The surface that this binder covers is mostly β-strand. Greasy side chains, chiefly isoleucine, leucine and alanine, share it with threonines, and a few charged residues and loop residues lie close by. It belongs to the ChsH2 rubredoxin-like zinc ribbon domain-containing protein from Sphingomonadaceae. The binder is a 63-residue helical miniprotein.

Target sequence: MTGGDALLQRCRTCGTALYPRREICSRCLSGDLADLDVAGIPATMIALTTLHITHEPSLRPLLPLRIGTAVLADGLKLIAYAAPAVATGDAVLLSVVADPDGMPVMIAAGRPIAATGLADALNEGEEG

Starting binder sequence: MSEEEKELEERGYAFLLMEMMKNGYHISRKELRKRFRNYMKEQGKEELFEMFFQLFLKEFFDN

Computed backbone of the complex, before any changes:
Amino acid sequence: MTGGDALLQRCRTCGTALYPRREICSRCLSGDLADLDVAGIPATMIALTTLHITHEPSLRPLLPLRIGTAVLADGLKLIAYAAPAVATGDAVLLSVVADPDGMPVMIAAGRPIAATGLADALNEGEEG
Amino acid sequence: MSEEEKELEERGYAFLLMEMMKNGYHISRKELRKRFRNYMKEQGKEELFEMFFQLFLKEFFDN
């Protein structure tokens, strides 16, 4: 994946949310796609796991790192890191941040995350 | 399921999520399946590969 301005898109023809960024809707093949602003998008955390070991050296200082599957209202499933207070089943808000390598990733929290980096975002999301 | 198998399932789930994120969700299910089978072989539990992979597919792809 290469980075882009917006991570999510919405197809104007069929209405589905799309991730990762595409030129053609994966559902209906339309080229009529609009950027979808991801600052605080509502989702449900349907699964979470804790990463205690990673082969990614840049992530190692952030362990233990919580990651899981979030689902949007239209059924799109996204991978997101989870702030410390998030539990499976929670209604969350998804934000986009940069991981330590600069890759855009999503983080789920009870509030929109203002931080731009994953490490800072995990600290910001400690609302409990 | 044994405690050892539960831990392996959790590690397998994390492996699959990380592979998908690293590839920007562009990885095919066939290629993901191949990589996961190799991962489970490296864990010494290849015989559990299909069960765990199907559970992941159900949870992540079965809307």
């Amino acid at each position: 994946m290469t980075g882009g301005d917006a991570l999510l898109q919405r197809c104007r023809t069929c209405g589905t949310a799309l991730y990762p960024r595409r030129e053609i809707c994966s559902r209906c093949l339309s080229g009529d796609l609009a950027d979808l602003d991801v600052a605080g998008i509502p989702a449900t955390m349907i699964a979470l796991t804790t990463l205690h070991i990673t082969h990614e050296p840049s992530l190692r200082p952030l362990l233990p790192l919580r990651i899981g599957t979030a689902v949007l209202a239209d059924g799109l499933k996204l991978i997101a890191y989870a702030a410390p207070a998030v539990a499976t089943g929670d209604a969350v808000l998804l934000s986009v941040v940069a991981d330590p390598d600069g890759m855009p990733v999503m983080i789920a929290a009870g509030r929109p995350i203002a931080a731009t980096g994953l490490a800072d975002a995990l600290n910001e999301g400690e609302e409990g | 399921m044994s405690e050892e198998e539960k831990e392996l399932e959790e590690r397998g789930y994390a492996f699959l999520l990380m592979e998908m994120m690293k590839n920007g969700y562009h990885i095919s299910r066939k290629e993901l399946r191949k990589r996961f089978r190799n991962y489970m072989k490296e864990q010494g539990k290849e015989e559990l590969f299909e069960m765990f992979f199907q559970l992941f597919l159900k949870e992540f792809f079965d809307n």

Every structure here is a computed model, and every effect on binding is a prediction, not a laboratory measurement.

The binder's helix 1 lays Y13, A14, L17 and M21 against the target's strands, which include A47, T49, L51, I67 and I79. K22 pairs with the target's E56. Y25 and H26, in the loop after helix 1, meet the target's Y19 and P20, while E59 and F60, in helix 3, reach its K77 and neighboring strand residues.

Each mutant below is compared with the baseline, the best design so far. The starting binder is the first baseline.

## Mutant 1: L17E, K22E, E59D

Problem: Two mutations fall in helix 1 and one in helix 3. L17E swaps a greasy side chain for an acid, K22E reverses a charge, and E59D shortens an acid. How does the binder fare?

Solution: The combination is predicted to be severely damaging, so the baseline stays. In it, L17 packs against the target's I67, G68 and I79, K22 forms a salt bridge with the target's E56, and the backbone of E59 hydrogen-bonds to the target's K77. The model gives no reliable new contacts. Acids facing a greasy patch and another acid probably hurt, but the three effects can't be separated.

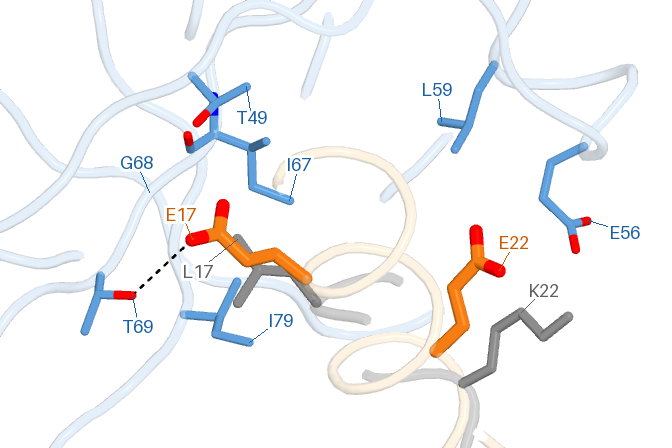
Close-up of L17E and K22E, with the old side chains gray, the new ones orange and the target's residues, including E56, I67, G68 and I79, blue. These views use one predicted model apiece and draw its polar contacts as dashes; the text follows the consensus of the predictions, so the two can differ.

## Mutant 2: L17Q, M18F, H26G

Problem: Now L17 becomes polar but uncharged, its neighbor M18 becomes aromatic, and H26 in the loop loses its side chain. Does this trio suit the surface?

Solution: It is predicted to diminish binding, and none of the three is kept. The baseline's L17 fills a greasy patch at the target's I67 and I79, H26 rests on the target's P20, and M18 only grazes L59, I67 and Y81. A polar side chain at 17 likely suits that patch poorly, though the blame may be shared.

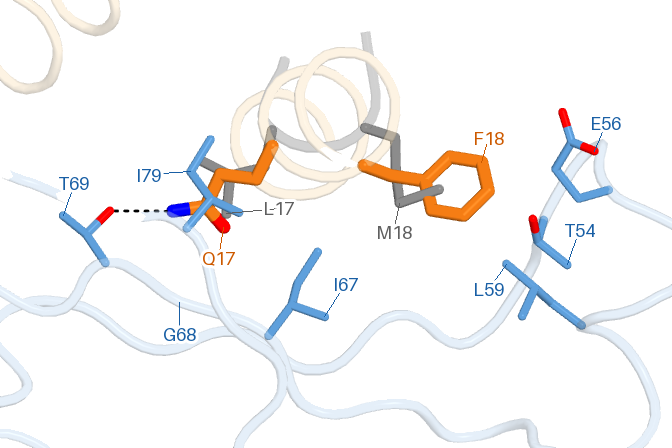
Close-up of L17Q and M18F, with the target's L59, I67, G68 and I79 among the residues drawn.

## Mutant 3: D62E

Problem: D62 lies near the binder's C-terminal end. What happens when this acid grows slightly longer and keeps its charge?

Solution: The mutation is predicted to be tolerated, with binding about the same, and the baseline is unchanged. Both D62 and E62 come only marginally near the target's K77. With the same charge and so little contact, a small effect is unsurprising.

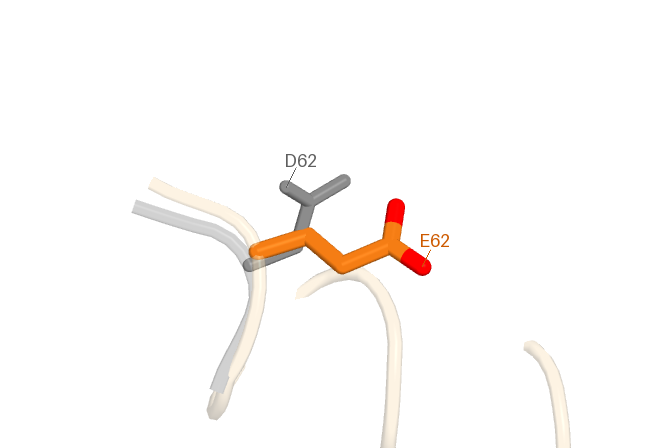
Close-up of D62E, with no target residue close enough to be drawn.

## Mutant 4: E10L, E59Y, F60L

Problem: Here E10 in helix 1 becomes greasy, E59 in helix 3 becomes aromatic, and F60 beside it gives up its ring. Can the interface absorb all three?

Solution: Binding is predicted to weaken, so the baseline carries on without them. Its F60 packs on the target's T69, K77 and I79, the backbone of E59 bonds to K77, and E10 has only a slight contact with T49. Leucine is smaller than phenylalanine and may cover less of the surface, but this mutant can't show which mutation matters most.

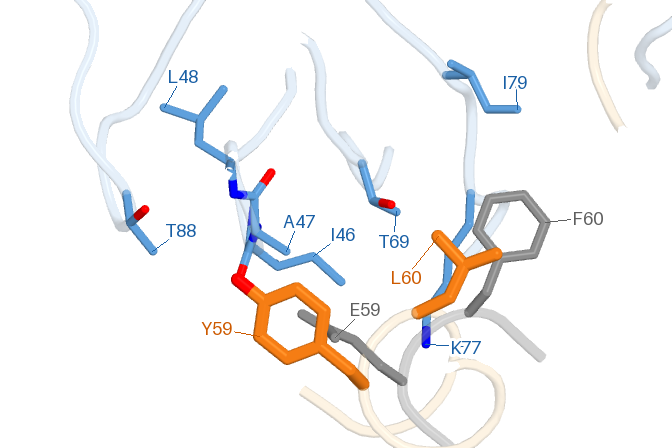
Close-up of F60L and E59Y, the mutant laid onto the earlier design's pose, with the target's A47, L48, T69, K77 and I79 among the residues drawn.

## Mutant 5: A14Y

Problem: A14 is a small residue on the target-facing side of helix 1. Would a large aromatic ring serve better there?

Solution: A14Y is predicted to be damaging, and alanine stays. In the baseline, A14 sits against the target's L51. The tyrosine's own contacts can't be read with confidence, but its bulk probably doesn't fit where the small alanine does.

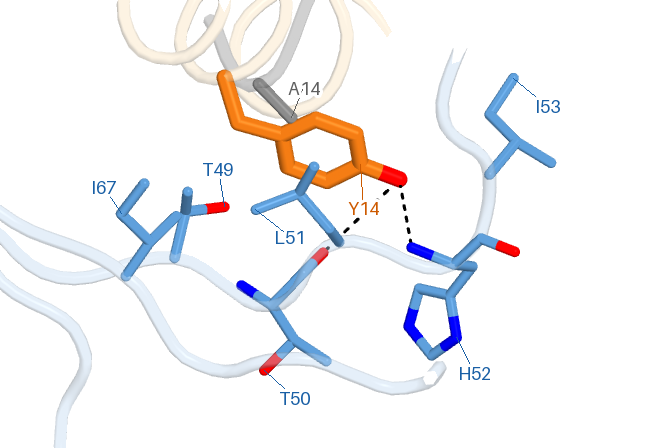
Close-up of A14Y, with the target's T49, T50, L51, H52, I53 and I67 drawn.

## Mutant 6: M20W

Problem: M20 is another helix 1 residue. What does replacing its flexible side chain with a broad aromatic one do?

Solution: The mutation is predicted to be tolerated, leaving binding much as it was, and it isn't carried forward. W20 packs on the target's I79, which M20 only brushes. Elsewhere, R11 gains I53 and F60 gains A47 and L48, while Y13 loses A47 and its hydrogen bond to T69, and L17 loses G68. These gains and losses may roughly cancel.

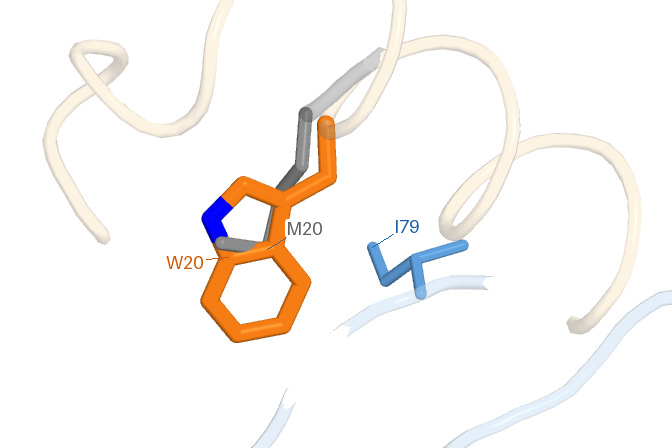
Close-up of M20W, with the target's I79 drawn.

## Mutant 7: L17H

Problem: This mutant changes L17 alone, to histidine. How does a polar ring do in leucine's place?

Solution: It is predicted to diminish binding, so L17 remains in the baseline. Leucine packs on the target's I67, G68 and I79, while histidine's contacts stay unclear. As with the glutamate and glutamine mutants, a more polar side chain seems a poor match for this greasy patch, and here no other mutation shares the blame.

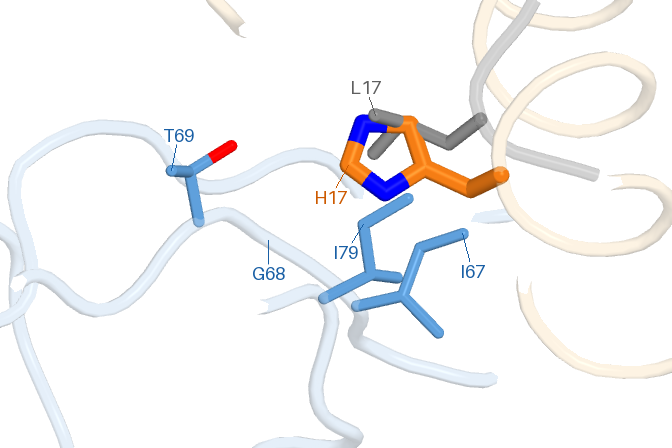
Close-up of L17H, with the target's I67, G68, T69 and I79 drawn.

## Mutant 8: E10I

Problem: E10 sits near the start of helix 1. What if its charge gives way to a greasy, branched side chain?

Solution: E10I on its own is predicted to be damaging, and the glutamate is retained. The baseline's E10 touches the target's T49 only lightly, and no trustworthy contacts are available for I10. So slight a contact doesn't explain the loss.

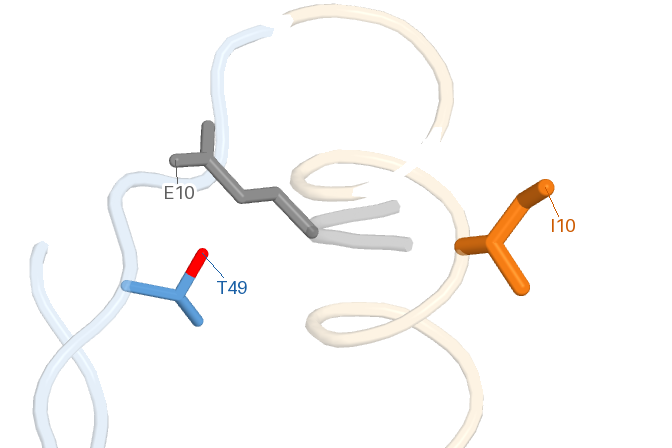
Close-up of E10I, the mutant laid onto the earlier design's pose, with the target's T49 drawn.

## Mutant 9: A14L, M21Q, F36M

Problem: A14 grows into leucine, M21 farther along helix 1 turns polar, and F36 in helix 2 becomes methionine. What is the combined effect?

Solution: A large loss of binding is predicted, and the baseline doesn't move. There, M21 packs on the target's I67, I79, Y81 and V105, and A14 on L51, while F36 has no steady target contact. Polar glutamine probably serves M21's greasy surroundings badly, but the separate shares are unknown.

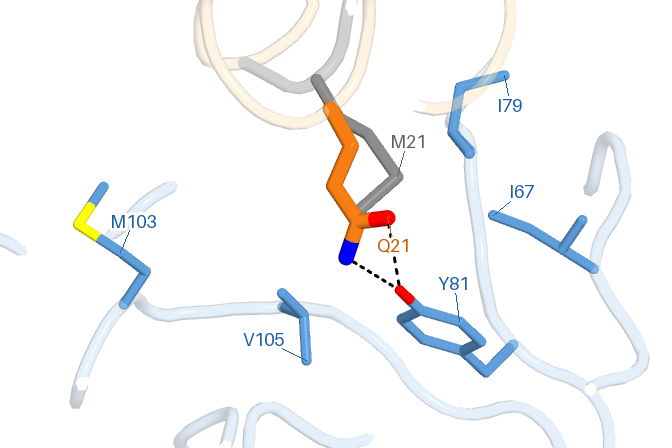
Close-up of M21Q, with the target's I67, I79, Y81, M103 and V105 drawn.

## Mutant 10: G24E

Problem: G24 lies in the loop that follows helix 1. What does giving it a long acidic side chain do?

Solution: G24E is predicted to be advantageous and joins the baseline. The visible change is small: glycine comes just within reach of the target's P20, and glutamate just within reach of Y19 and P20. These light contacts don't explain the gain.

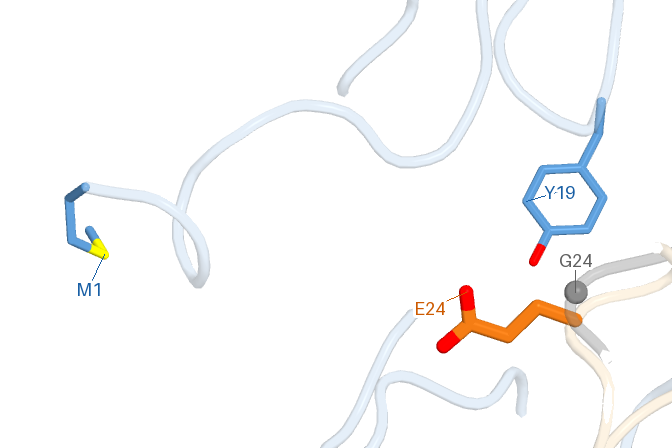
Close-up of G24E, with the target's M1 and Y19 drawn.

## Mutant 11: H26R

Problem: Two positions along the same loop is H26. Is a longer, positively charged side chain welcome?

Solution: Yes, H26R is predicted to boost binding, and R26 enters the baseline beside E24. Both histidine and arginine pack on the target's P20, so that contact alone doesn't account for the improvement. Arginine's greater length may help.

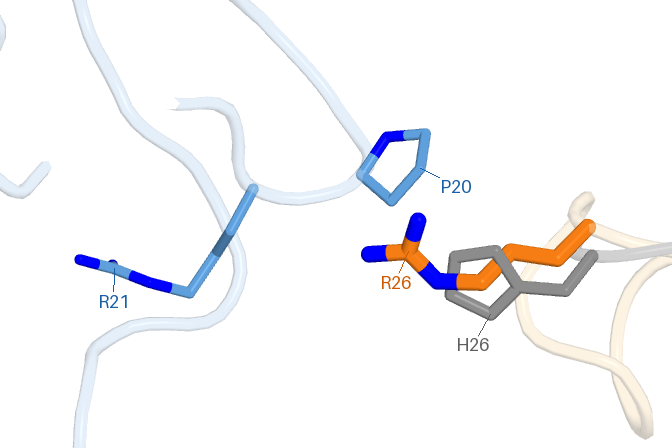
Close-up of H26R, with the target's P20 and R21 drawn.

## Mutant 12: Y13D

Problem: Y13 is an aromatic residue in helix 1. Can a short acid replace it?

Solution: The mutation is predicted to be highly damaging, and Y13 stays. In the baseline it packs on the target's A47 and T49 and hydrogen-bonds to T69. Aspartate has no ring to cover that surface, which likely contributes to the loss, although its own contacts are uncertain.

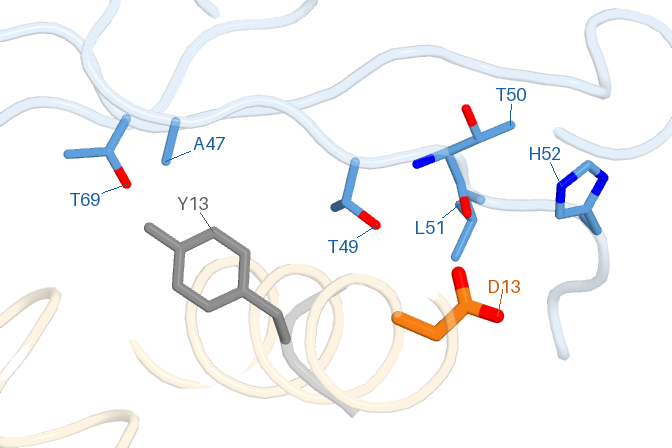
Close-up of Y13D, the mutant laid onto the earlier design's pose, with the target's A47, T49, T50, L51, H52 and T69 drawn.

## Mutant 13: Y13F, K34R, D62G

Problem: Y13 keeps its ring but sheds its hydroxyl, K34 in helix 2 becomes arginine, and D62 loses its side chain. Do these three work together?

Solution: Together they are predicted to be advantageous, and all three enter the baseline. F13 keeps the target's T49 but gives up A47 and the bond to T69. Backbone bonds from E59 and D62 to K77 also go. In return, E10 hydrogen-bonds to H52, and F60 trades K77 and I79 for A47 and L48. Residue 34 has no steady target contact before or after. The rearrangement may favor binding, but no single mutation can be credited.

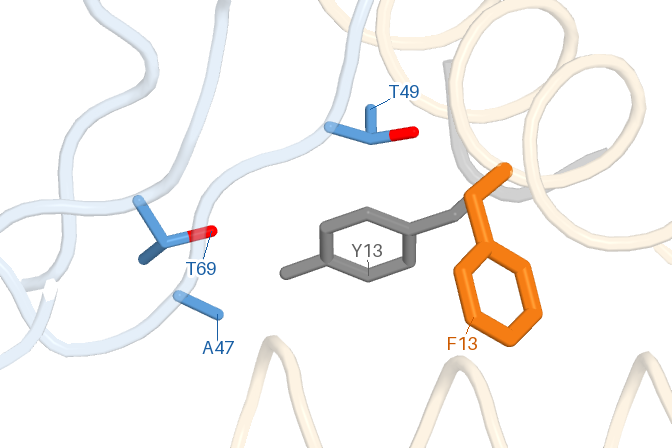
Close-up of Y13F, with the target's A47, T49 and T69 drawn.

## Mutant 14: F13Y, L17F, M20F

Problem: Tyrosine returns at 13, while L17 and M20 both become phenylalanine. How does helix 1 take the extra aromatic bulk?

Solution: Badly: the set is predicted to be severely damaging, and the baseline keeps F13, L17 and M20. The binder shifts on the target. Y13 loses T49 and only skims L51, while F17 reaches T49 and L51 but loses G68. F20 stays on I79, as M20 does. A14 and M18 both let go of L51. Larger rings may force the shift, though the mutations aren't tested apart.

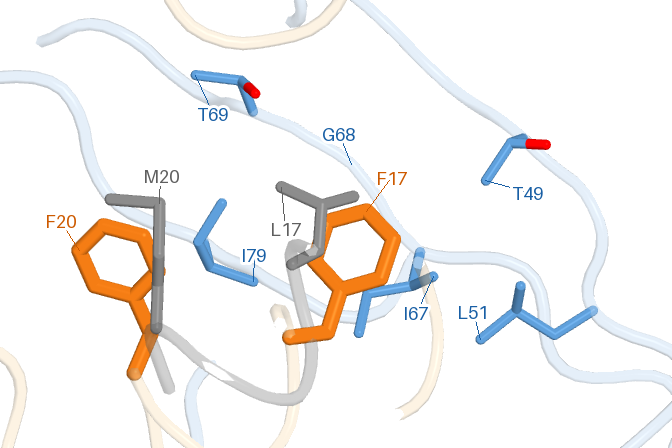
Close-up of L17F and M20F, with the target's T49, L51, I67, G68, T69 and I79 drawn.

## Mutant 15: E10K

Problem: E10 is tested again, this time with its charge reversed. Does a lysine do the same job?

Solution: No, E10K is predicted to diminish binding greatly, and E10 remains. In the current baseline, E10 packs on the target's T50, hydrogen-bonds to T50 and H52, and makes a backbone bond to T49. K10 holds no steady contact, and the binder shifts: F13 loses T49, M18 loses L51 and Y25 loses L78. The reversed charge probably can't replace the acid's interactions.

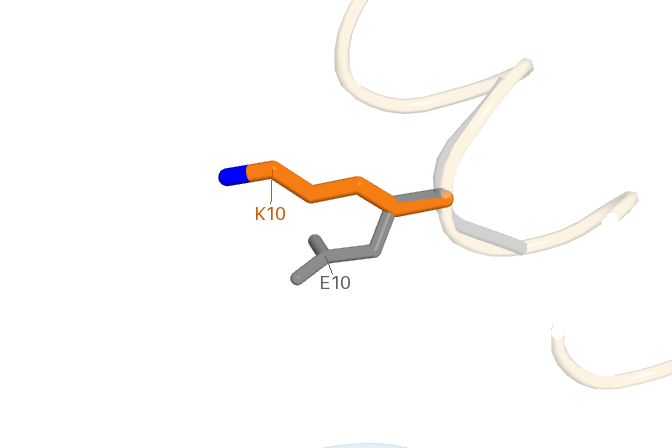
Close-up of E10K, the old binder laid onto the new pose, with no target residue close enough to be drawn.

## Mutant 16: F60L

Problem: F60 in helix 3 is now changed alone. Is a smaller greasy side chain enough?

Solution: F60L is predicted to be severely damaging, so the baseline holds on to phenylalanine. F60 packs on the target's A47, L48, T49, G68 and T69, whereas L60 packs only on G68. The backbone bond to T69 survives, but the binder shifts and F13 loses T49. Leucine's smaller, ringless side chain likely covers too little.

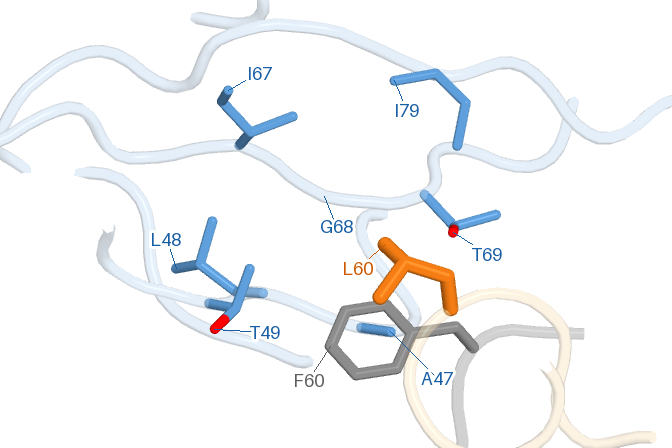
Close-up of F60L, with the target's A47, L48, T49, I67, G68, T69 and I79 drawn.

## Mutant 17: F60K

Problem: What if position 60 carries a long, charged side chain instead?

Solution: This too is predicted to be very damaging, and F60 is kept. The new contacts can't be placed reliably. Still, lysine lacks the ring that spans the target's A47, L48 and T49, and its charge probably suits that patch poorly.

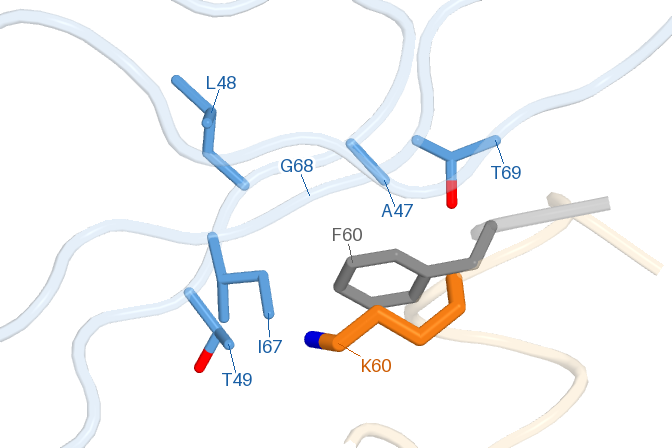
Close-up of F60K, with the target's A47, L48, T49, I67, G68 and T69 drawn.

## The final design

The last baseline is the best design overall. It carries Y13F, G24E, H26R, K34R and D62G, and is predicted to bind far better than the starting binder. R26 now packs on the target's P20 and hydrogen-bonds to the backbone of R21.

Final binder sequence: MSEEEKELEERGFAFLLMEMMKNEYRISRKELRRRFRNYMKEQGKEELFEMFFQLFLKEFFGN

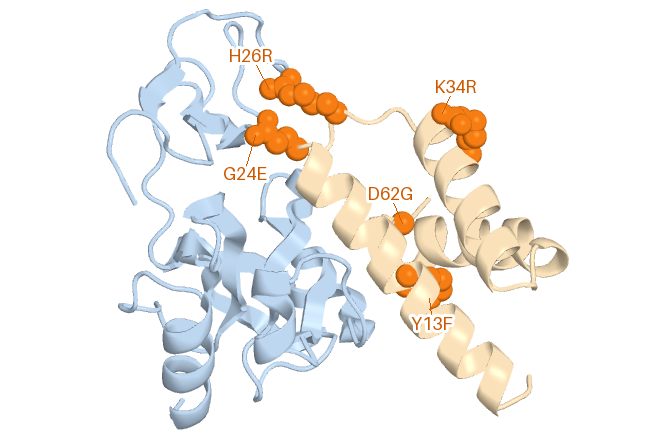
The whole final complex, with the target pale blue, the binder pale orange and the side chains that differ from the start shown as orange spheres.

## What this target wants from a binder

The predictions favor a greasy helix 1 laid across the target's strands. Position 17 wants leucine against I67, G68 and I79: histidine alone weakens binding, and glutamate, glutamine and phenylalanine appear only in losing combinations. Position 14 wants to stay small beside L51, since tyrosine is damaging. M21 suits its greasy surroundings, though the case against glutamine there comes from a mixed mutant. Position 20 is more forgiving, at least of tryptophan.

Position 13 favors an aromatic ring over an acid. Phenylalanine belongs to a winning set, but its advantage over tyrosine is never isolated. Position 60 wants phenylalanine, whose broad contact with A47, L48 and T49 neither leucine nor lysine replaces. Position 10 wants glutamate near T49, T50 and H52, as isoleucine and lysine both fail alone.

In the loop, glutamate at 24 and arginine at 26 are each favored near Y19, P20 and R21. What to avoid is polar or charged side chains in the greasy center, bulk at position 14, and the loss of the acid at 10 or the ring at 60.